The target is the HicB-like antitoxin of toxin-antitoxin system domain-containing protein from Candidatus Diapherotrites.

Target sequence: MNYSILVYKDEDNVFIAECVELQGCISQGYTKDEALLNIKDAIKGYLESLDKHPEEKTNLIFRQTIGLIPVTV

Starting antibody Fv, with the heavy chain (HC) and light chain (LC) each numbered sequentially: VH: EVQLVQSGAEVKKPGDSLKISCKGSGYFSKKHAIGWVRQKPGKGLEWMGIIFIFDSETRYSPSSLGQVSISVDKSISTAYLQWSSLKASDTAMYYCARARPLIGKNRGKSPLRYWGQGTLVTVSS VL: QSVLTQPPSVSAAPGQKVTISCSGSNSNIGSNYVSWYQQLPETAPKLLIYENNRRRSGIPDRFSGSKSGTSATLGITGLQTGDEADYYCGTYDDSLDGSVFGTGTKVTVL

Computed backbone of the complex, before any changes:
């Protein structure tokens, strides 16, 4: 199953990877590539946690990601 | 700016119940974990436990397990630390703090990044 | 017990360097990243150093961290009176499935 990953820097310039389809599924790294490597492990752990907590499956909002579009205001 | 505002000081007797709170200035989201740390008078910091918002799972230190309950009410962005029966040895300053939940093999390994001001609990006969 | 051991106190004159050791075991410092916290008098702790040696934004480079084996070290150079505080190391302990703090070190500026 393919997941959509958003990568950004936090206030300390740490790279954060976030799985858009799995709310709260985040990882980090010193580099972009490290954060992206770590998100695979985080996704696996997140899905395992949902199996232990089936009530949280019903709270999961699944949305298909189409893209990220910059808007100037 | 992240702020964690804790409930006011408490003066209690042994055997009393107590629930203290920690409220975030923004919403607690699934991207947060809330930890609790106590500091007995004149002593160092002691990690008590943590709650992960995304699945409501808690972890407790050995000394806290079965002694306190950690919970969260997501609708009002408030975390709680609760005793059913206080002891004199529970006299301490109690801090809440926010961390990234980090999932998978690193779950729970993120440091405590933002701290509340503390709640002083005094338990005396 | 999985207690991280620190010296109770260190002291030096203004402008000098102090180092604070943090001694643990394979299940904690040996396997996991170390963080350092500063607690100024009558205040909440704040995070200074994470991932062994990475400073929080806004923390001056006179604060440094390192880790070797089952031990970690916080260094403070150019010591100032505003650095008088208690300092704690912290890390995850795999055998406890939870975090632990060091015993704390009081830094005094002479």
């Amino acid at each position: 199953m393919n997941y959509s990953i958003l990568v950004y820097k936090d206030e300390d310039n740490v790279f954060i990877a976030e799985c858009v389809e799995l709310q709260g599924c985040i990882s980090q790294g010193y580099t972009k590539d490290e954060a992206l490597l770590n998100i695979k492990d985080a996704i696996k752990g997140y899905l395992e946690s949902l199996d232990k907590h089936p009530e949280e499956k019903t709270n999961l909002i699944f949305r298909q990601t189409i893209g990220l579009i910059p808007v100037t205001v | 700016e992240v702020q964690l505002v804790q409930s006011g000081a408490e003066v209690k007797k042994p055997g009393d119940s107590l629930k203290i709170s920690c409220k975030g200035s923004g919403y607690f989201s699934k991207k947060h974990a809330i930890g609790w740390v106590r500091q007995k008078p004149g002593k160092g910091l002691e990690w008590m436990g943590i709650i992960f918002i995304f699945d409501s799972e808690t972890r407790y230190s050995p000394s806290s397990l079965g002694q306190v309950s950690i919970s969260v009410d997501k609708s009002i962005s408030t975390a709680y630390l609760q005793w059913s029966s206080l002891k004199a040895s529970d006299t301490a300053m109690y801090y809440c703090a926010r961390a990234r939940p980090l999932i998978g093999k690193n779950r729970g390994k993120s440091p405590l990044r933002y701290w509340g001001q503390g709640t002083l609990v005094t338990v005396s006969s | 017990q999985s207690v991280l051991t620190q010296p109770p106190s260190v002291s030096a004159a203004p402008g000098q360097k102090v180092t604070i050791s943090c001694s643990g075991s394979n299940s904690n410092i040996g396997s996991n990243y170390v963080s350092w916290y500063q607690q100024l008098p009558e205040t909440a702790p704040k995070l200074l150093i994470y991932e062994n040696n990475r400073r929080r934004s806004g923390i001056p480079d006179r604060f440094s961290g390192s880790k070797s084996g089952t031990s970690a070290t916080l260094g403070i150079t150019g010591l100032q009176t505003g650095d008088e505080a208690d300092y704690y190391c912290g890390t995850y302990d795999d055998s406890l499935d939870g975090s632990v703090f060091g015993t704390g070190t009081k830094v005094t500026v002479l």

Every structure and effect described here is a computer prediction, and no binding has been measured.

Problem: What happens when the starting design, our initial reference, takes the swaps HC F54L and HC K105P?

Solution: Computed binding goes down, and the mutant cannot be placed reliably on the target. In the reference, HC Phe54 lies against the target's helical Tyr46 and Ser49, while the backbone of HC Lys105 hydrogen-bonds to target Asp41. Leucine offers no aromatic face, and proline has no backbone NH to donate. Either loss could be responsible.

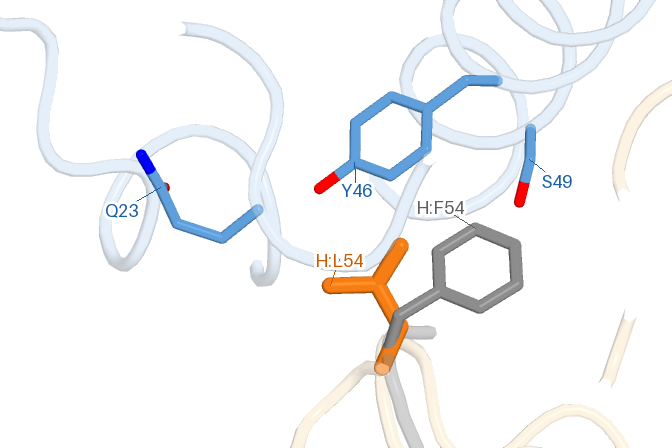
HC F54L, laid onto the reference pose near target Tyr46 and Ser49, with the old side chain gray, the new one orange and target residues blue. Only one of the repeated predictions is pictured each time, with dashes for its possible hydrogen bonds; some don't hold up in repeat predictions, and the text doesn't count them.

Problem: How does a mutant with HC F54W and HC I103V fare?

Solution: It is a poorer predicted binder, with an uncertain pose. HC Ile103, in CDR-H3, normally rests on target Ala42, Gly45 and Tyr46. Valine may be too short to cover that helix surface, or tryptophan too broad for the place of HC Phe54 beside it.

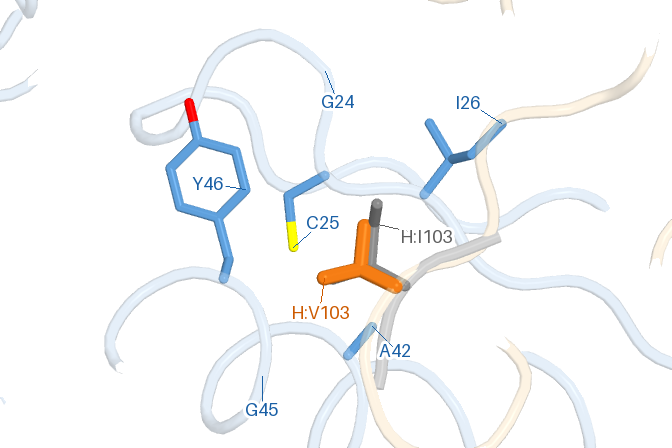
HC I103V with target Ala42, Gly45 and Tyr46.

Problem: What is the effect of HC I103L with HC G104Q?

Solution: Predicted affinity falls. Leucine moves the branch point of the side chain resting on the target helix, and glutamine adds bulk where HC Gly104 just grazes target Asp41, Ala42 and Gly45. Either could spoil the fit, but no trustworthy pose emerges to show how.

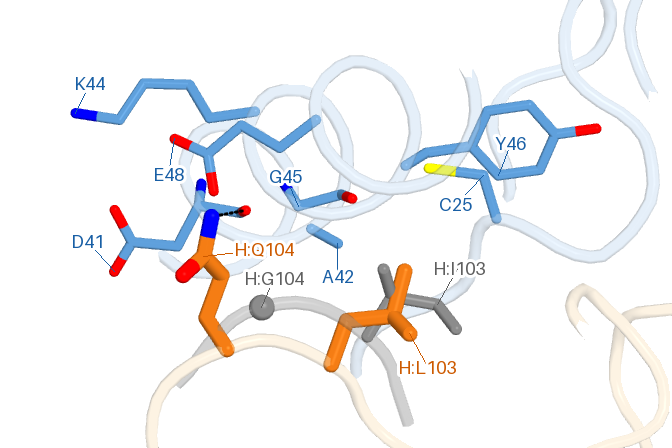
HC I103L and G104Q with target Asp41, Ala42, Gly45 and Tyr46.

Problem: What does HC I103W do on its own?

Solution: Computed binding is essentially unchanged. Tryptophan keeps the isoleucine's contacts, extends to target Cys25 and Ser49, and hydrogen-bonds to the backbone of target Gly24. HC Phe54 also reaches target Leu50 and Glu56, and HC Arg113 gains a salt bridge to target Asp10, while HC Lys31 loses its packing on target Glu18. There is room for the large ring, but the contacts do not explain why it brings no gain. The reference stays.

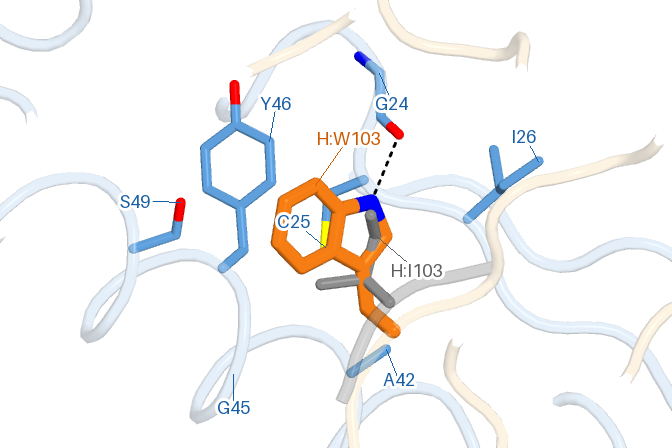
HC I103W with target Gly24, Cys25, Ala42, Gly45, Tyr46 and Ser49.

Problem: How does the complex respond to HC G104N plus LC R56N?

Solution: The pair is predicted to destabilize it, leaving the binder's position in doubt. Asparagine puts a side chain on HC Gly104, close to the target helix, and in CDR-L2 it removes the charge that pairs LC Arg56 with target Asp12. This mutant cannot separate the two effects.

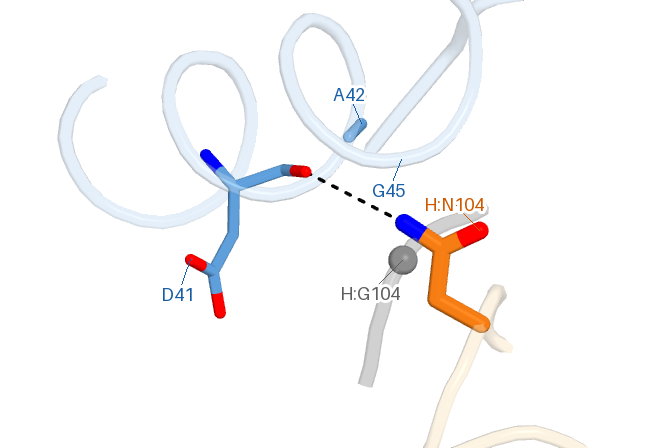
HC G104N with target Asp41, Ala42 and Gly45.

Problem: What about LC R56A alone?

Solution: Predicted affinity holds about level, and the reference is kept. Alanine gives up the salt bridge and only brushes target Asp12. The bridge seems dispensable, perhaps because HC Arg113 also pairs with that aspartate in the reference. This casts suspicion on HC G104N in the previous mutant, although asparagine and alanine need not behave alike.

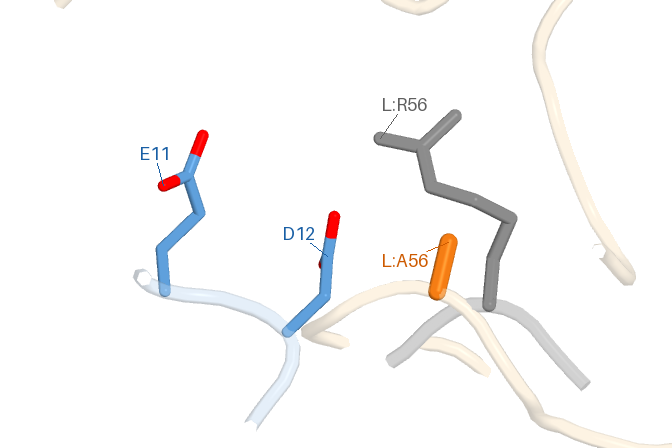
LC R56A with target Glu11 and Asp12.

Problem: What follows from the swap HC L102K?

Solution: Computed binding goes down, with no dependable pose. HC Leu102 sits against Gln28 on a target strand. Lysine trades a branched, nonpolar side chain for a flexible, charged one, which probably costs too much to shield from water here.

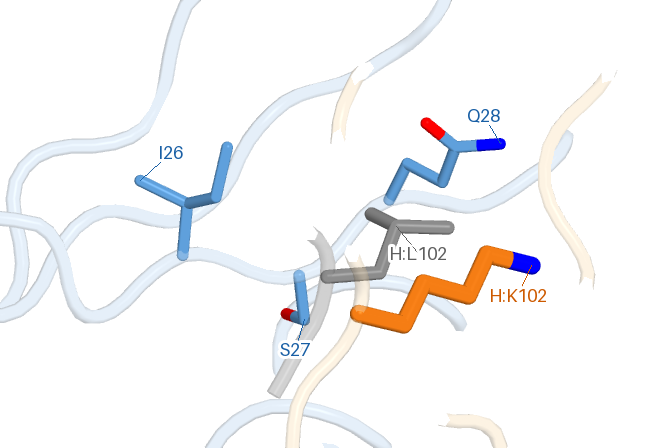
HC L102K with target Ile26, Ser27 and Gln28.

Problem: How do HC D55Q and HC Y114T perform together?

Solution: They make a poorer predicted binder, whose placement is unresolved. In the reference, HC Asp55 hydrogen-bonds to target Ser49 and touches target His53, while HC Tyr114 hydrogen-bonds to target Glu11. Glutamine is longer than aspartate, and threonine has far less reach than tyrosine, so either site could be disturbed.

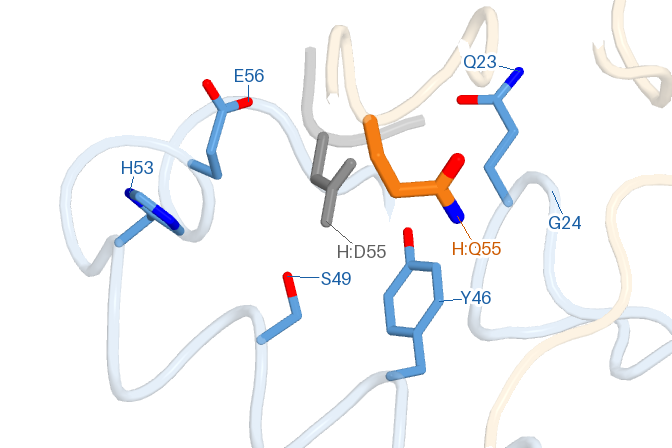
HC D55Q with target Ser49, His53 and Glu56.

Problem: What is the result of HC F54H?

Solution: Predicted affinity falls, and the model settles on no convincing arrangement. Histidine keeps a flat ring for the site at target Tyr46 and Ser49, but a smaller, more polar one. Together with the paired leucine and tryptophan swaps, this suggests that the site favors phenylalanine's particular size and nonpolar face.

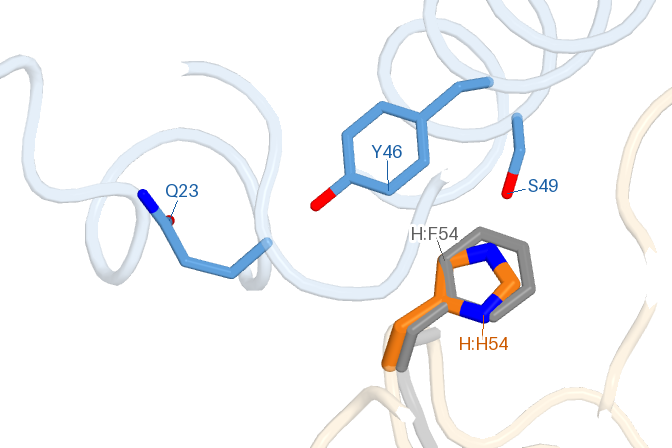
HC F54H with target Gln23, Tyr46 and Ser49.

Problem: How does HC G104L affect the complex?

Solution: The swap is predicted to destabilize it, and the pose becomes unreliable. This time the glycine is replaced alone. Since the glutamine and asparagine mutants also lost ground, the likely lesson is that CDR-H3 passes too close to target Asp41, Ala42 and Gly45 for such side chains, or needs glycine's backbone freedom.

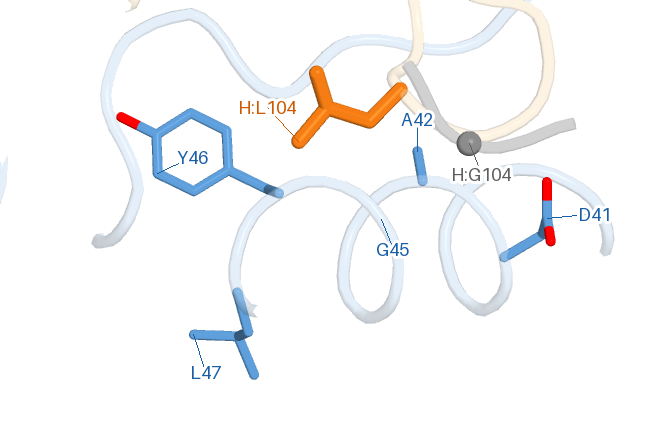
HC G104L, laid onto the reference pose near target Asp41, Ala42 and Gly45.

Problem: What comes of combining HC D55S and HC R113K?

Solution: Computed binding goes down. Serine may not reproduce the bond from HC Asp55 to target Ser49. Lysine keeps the charge of HC Arg113 but lacks the forked tip that suits a carboxylate like target Asp12. With the mutant's pose in doubt, neither explanation can be singled out.

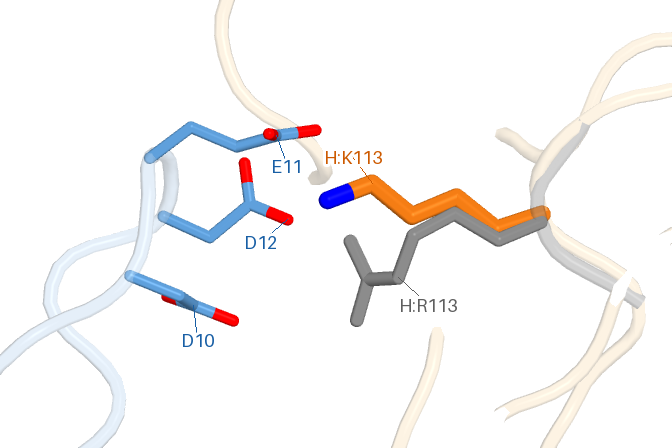
HC R113K, laid onto the reference pose near target Asp10, Glu11 and Asp12.

Problem: What does the swap HC E57Y do?

Solution: The mutant is a poorer predicted binder and finds no well-defined position. HC Glu57, in CDR-H2, has only a glancing contact with target His53, so lost contacts hardly explain the result. A charged, water-loving residue may simply suit this edge of the interface.

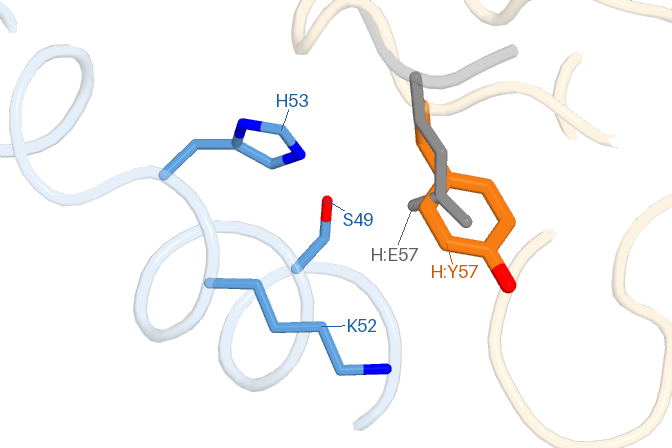
HC E57Y with target Ser49, Lys52 and His53.

Problem: What happens with HC D55A and HC I103W together?

Solution: Predicted affinity rises sharply, and this mutant becomes the reference. HC Trp103 makes the same contacts as it did alone. HC Ala55 gives up the bond to target Ser49, stays against target His53, and hydrogen-bonds through its backbone to target Glu56. HC Lys30 gains a salt bridge to that glutamate, though HC Lys105 loses its packing on target Asp41.

Tryptophan alone changed little, so alanine makes the difference, at least in its company. A small, uncharged side chain may let CDR-H2 settle against target Glu56 without repulsion. Glutamine and serine also removed the charge and did poorly, but they came with other swaps and without the tryptophan.

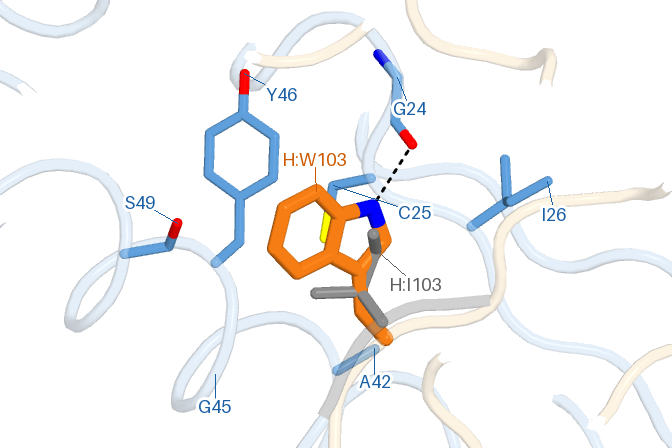
HC I103W with target Gly24, Cys25, Ile26, Ala42, Gly45 and Tyr46.

Problem: How does HC P101A change this reference?

Solution: Computed binding goes up, and the swap is carried forward. Like the proline, alanine makes only light contact with target Ile26, now grazing target Gly24 as well. The gains lie elsewhere: HC Leu102 meets target Ile26, HC Trp103 forms a backbone-to-backbone hydrogen bond with it, and LC Glu51 leans on target Tyr30. Removing proline's rigid ring plausibly lets CDR-H3 line up with the target strand.

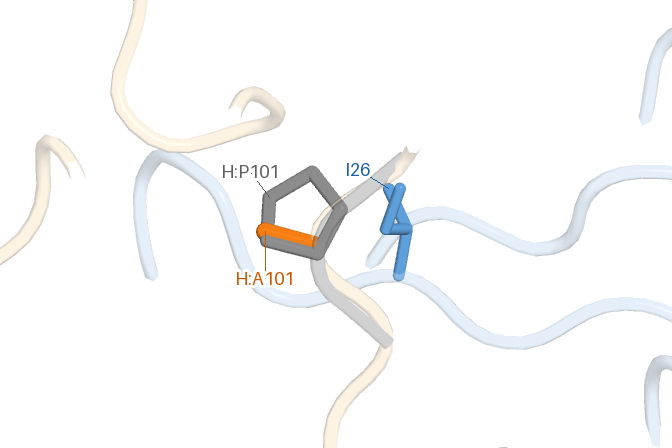
HC P101A with target Ile26.

Problem: What is the effect of HC I53H with HC W103R?

Solution: They are predicted to destabilize the complex greatly, so neither is kept. HC Ile53 only skimmed target Glu56, and histidine makes no lasting contact. HC Arg103 still touches target Cys25, Ala42 and Tyr46, but loses the hydrogen bonds to target Gly24 and Ile26 and the packing on target Gly45 and Ser49. Placing a charge in this largely nonpolar site is the likelier cause, although histidine could contribute.

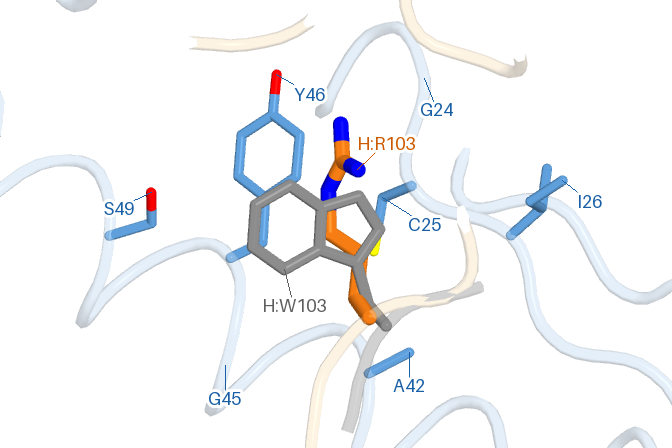
HC W103R with target Gly24, Cys25, Ile26, Ala42 and Tyr46.

Problem: How does LC S57T compare with the reference?

Solution: Predicted affinity barely moves, and serine stays. Threonine keeps the backbone hydrogen bond to target Asp12, adds another bond to that residue, and bonds to the backbone of target Glu11. Such bonds on an exposed loop may do little more than replace bonds to water.

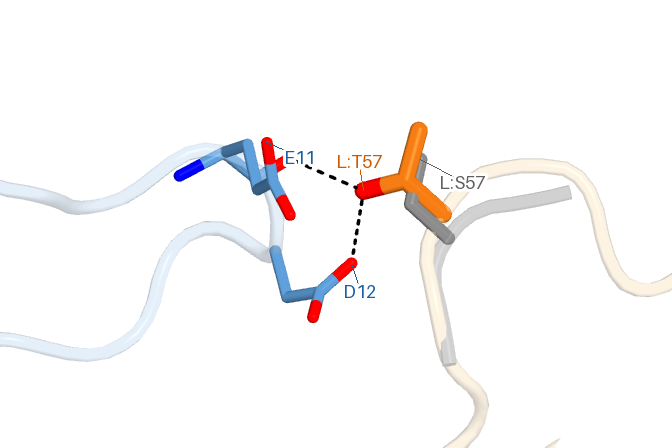
LC S57T with target Glu11 and Asp12.

Problem: What happens with HC E57I?

Solution: It is a much poorer predicted binder and is dropped. HC Glu57 has no persistent target contact, whereas isoleucine presses on target Tyr46 and Glu56, and the pose shifts. The salt bridge of HC Lys30 moves from target Glu56 to Glu18, and that of HC Lys31 from target Glu18 to Asp10. As with tyrosine, a more hydrophobic residue here seems to upset the arrangement, even though this one makes new contacts.

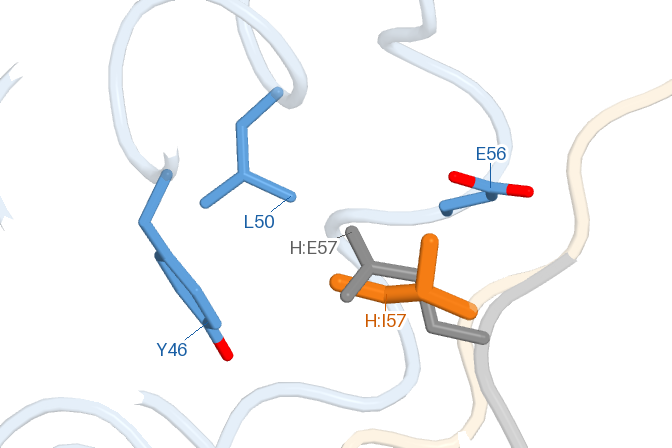
HC E57I, with the old binder laid onto the new pose near target Tyr46, Leu50 and Glu56.

Problem: What do HC N106Q and LC E51G do together?

Solution: Computed binding goes up, and both swaps join the reference. HC Asn106 had no stable contact, but the longer glutamine hydrogen-bonds to the backbone of target Gln28 and lies against target Gln28 and Asn38. LC Gly51 loses the glutamate's hydrogen bonds to target Gln28 and Tyr30, while LC Tyr33 now meets target Tyr30 and bonds to target Glu34. Glycine may clear room for this, but neither swap was tried alone, so the credit cannot be divided.

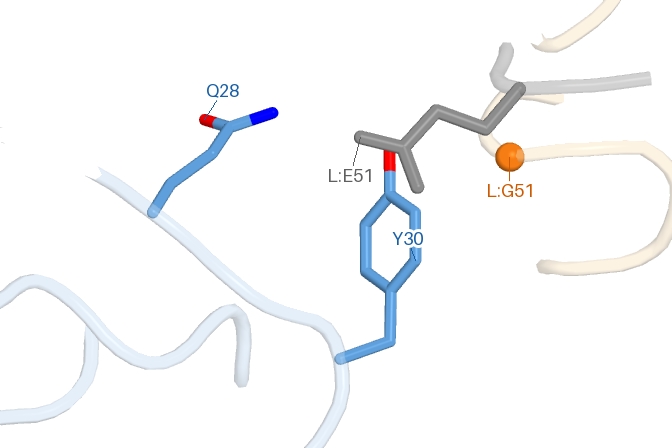
LC E51G with target Gln28 and Tyr30.

This mutant is the best design overall. It carries HC D55A, P101A, I103W and N106Q with LC E51G, and is a far better predicted binder than the start, with a confidently modelled interface.

Final sequence: VH: EVQLVQSGAEVKKPGDSLKISCKGSGYFSKKHAIGWVRQKPGKGLEWMGIIFIFASETRYSPSSLGQVSISVDKSISTAYLQWSSLKASDTAMYYCARARALWGKQRGKSPLRYWGQGTLVTVSS VL: QSVLTQPPSVSAAPGQKVTISCSGSNSNIGSNYVSWYQQLPETAPKLLIYGNNRRRSGIPDRFSGSKSGTSATLGITGLQTGDEADYYCGTYDDSLDGSVFGTGTKVTVL

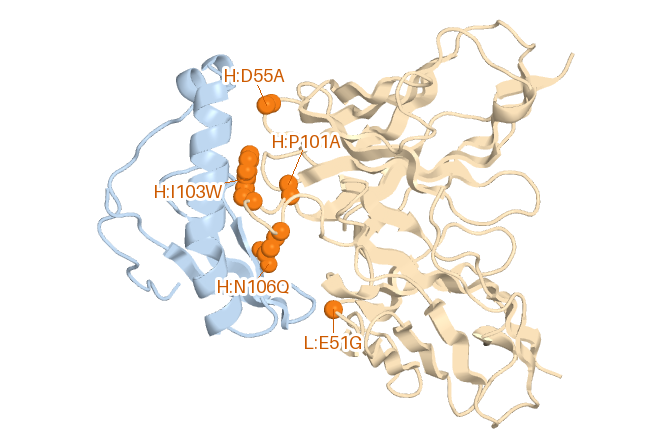
The final complex, with the target pale blue, the binder pale orange and the changed side chains as orange spheres.

The predictions favor nonpolar cover for the target helix around Ala42, Gly45, Tyr46 and Ser49, supplied by HC Phe54 and by HC Trp103 paired with the small HC Ala55. Along the target strand from Ile26 to Gln28, they favor HC Ala101, which seems to free the loop for backbone pairing, and the nonpolar HC Leu102. HC Gln106 and LC Gly51 help as a pair near target Gln28 and Tyr30. The favored design also meets the target's acidic Asp10, Asp12, Glu18 and Glu56 with HC Arg100, Arg113, Lys31, Lys30 and Lys74, although these were not tested singly.

The predictions argue against replacing HC Gly104 or HC Phe54, against positive charge at HC 102 and probably HC 103, and against hydrophobic residues in place of HC Glu57. Adding or removing light-chain bonds to target Asp12 makes little computed difference.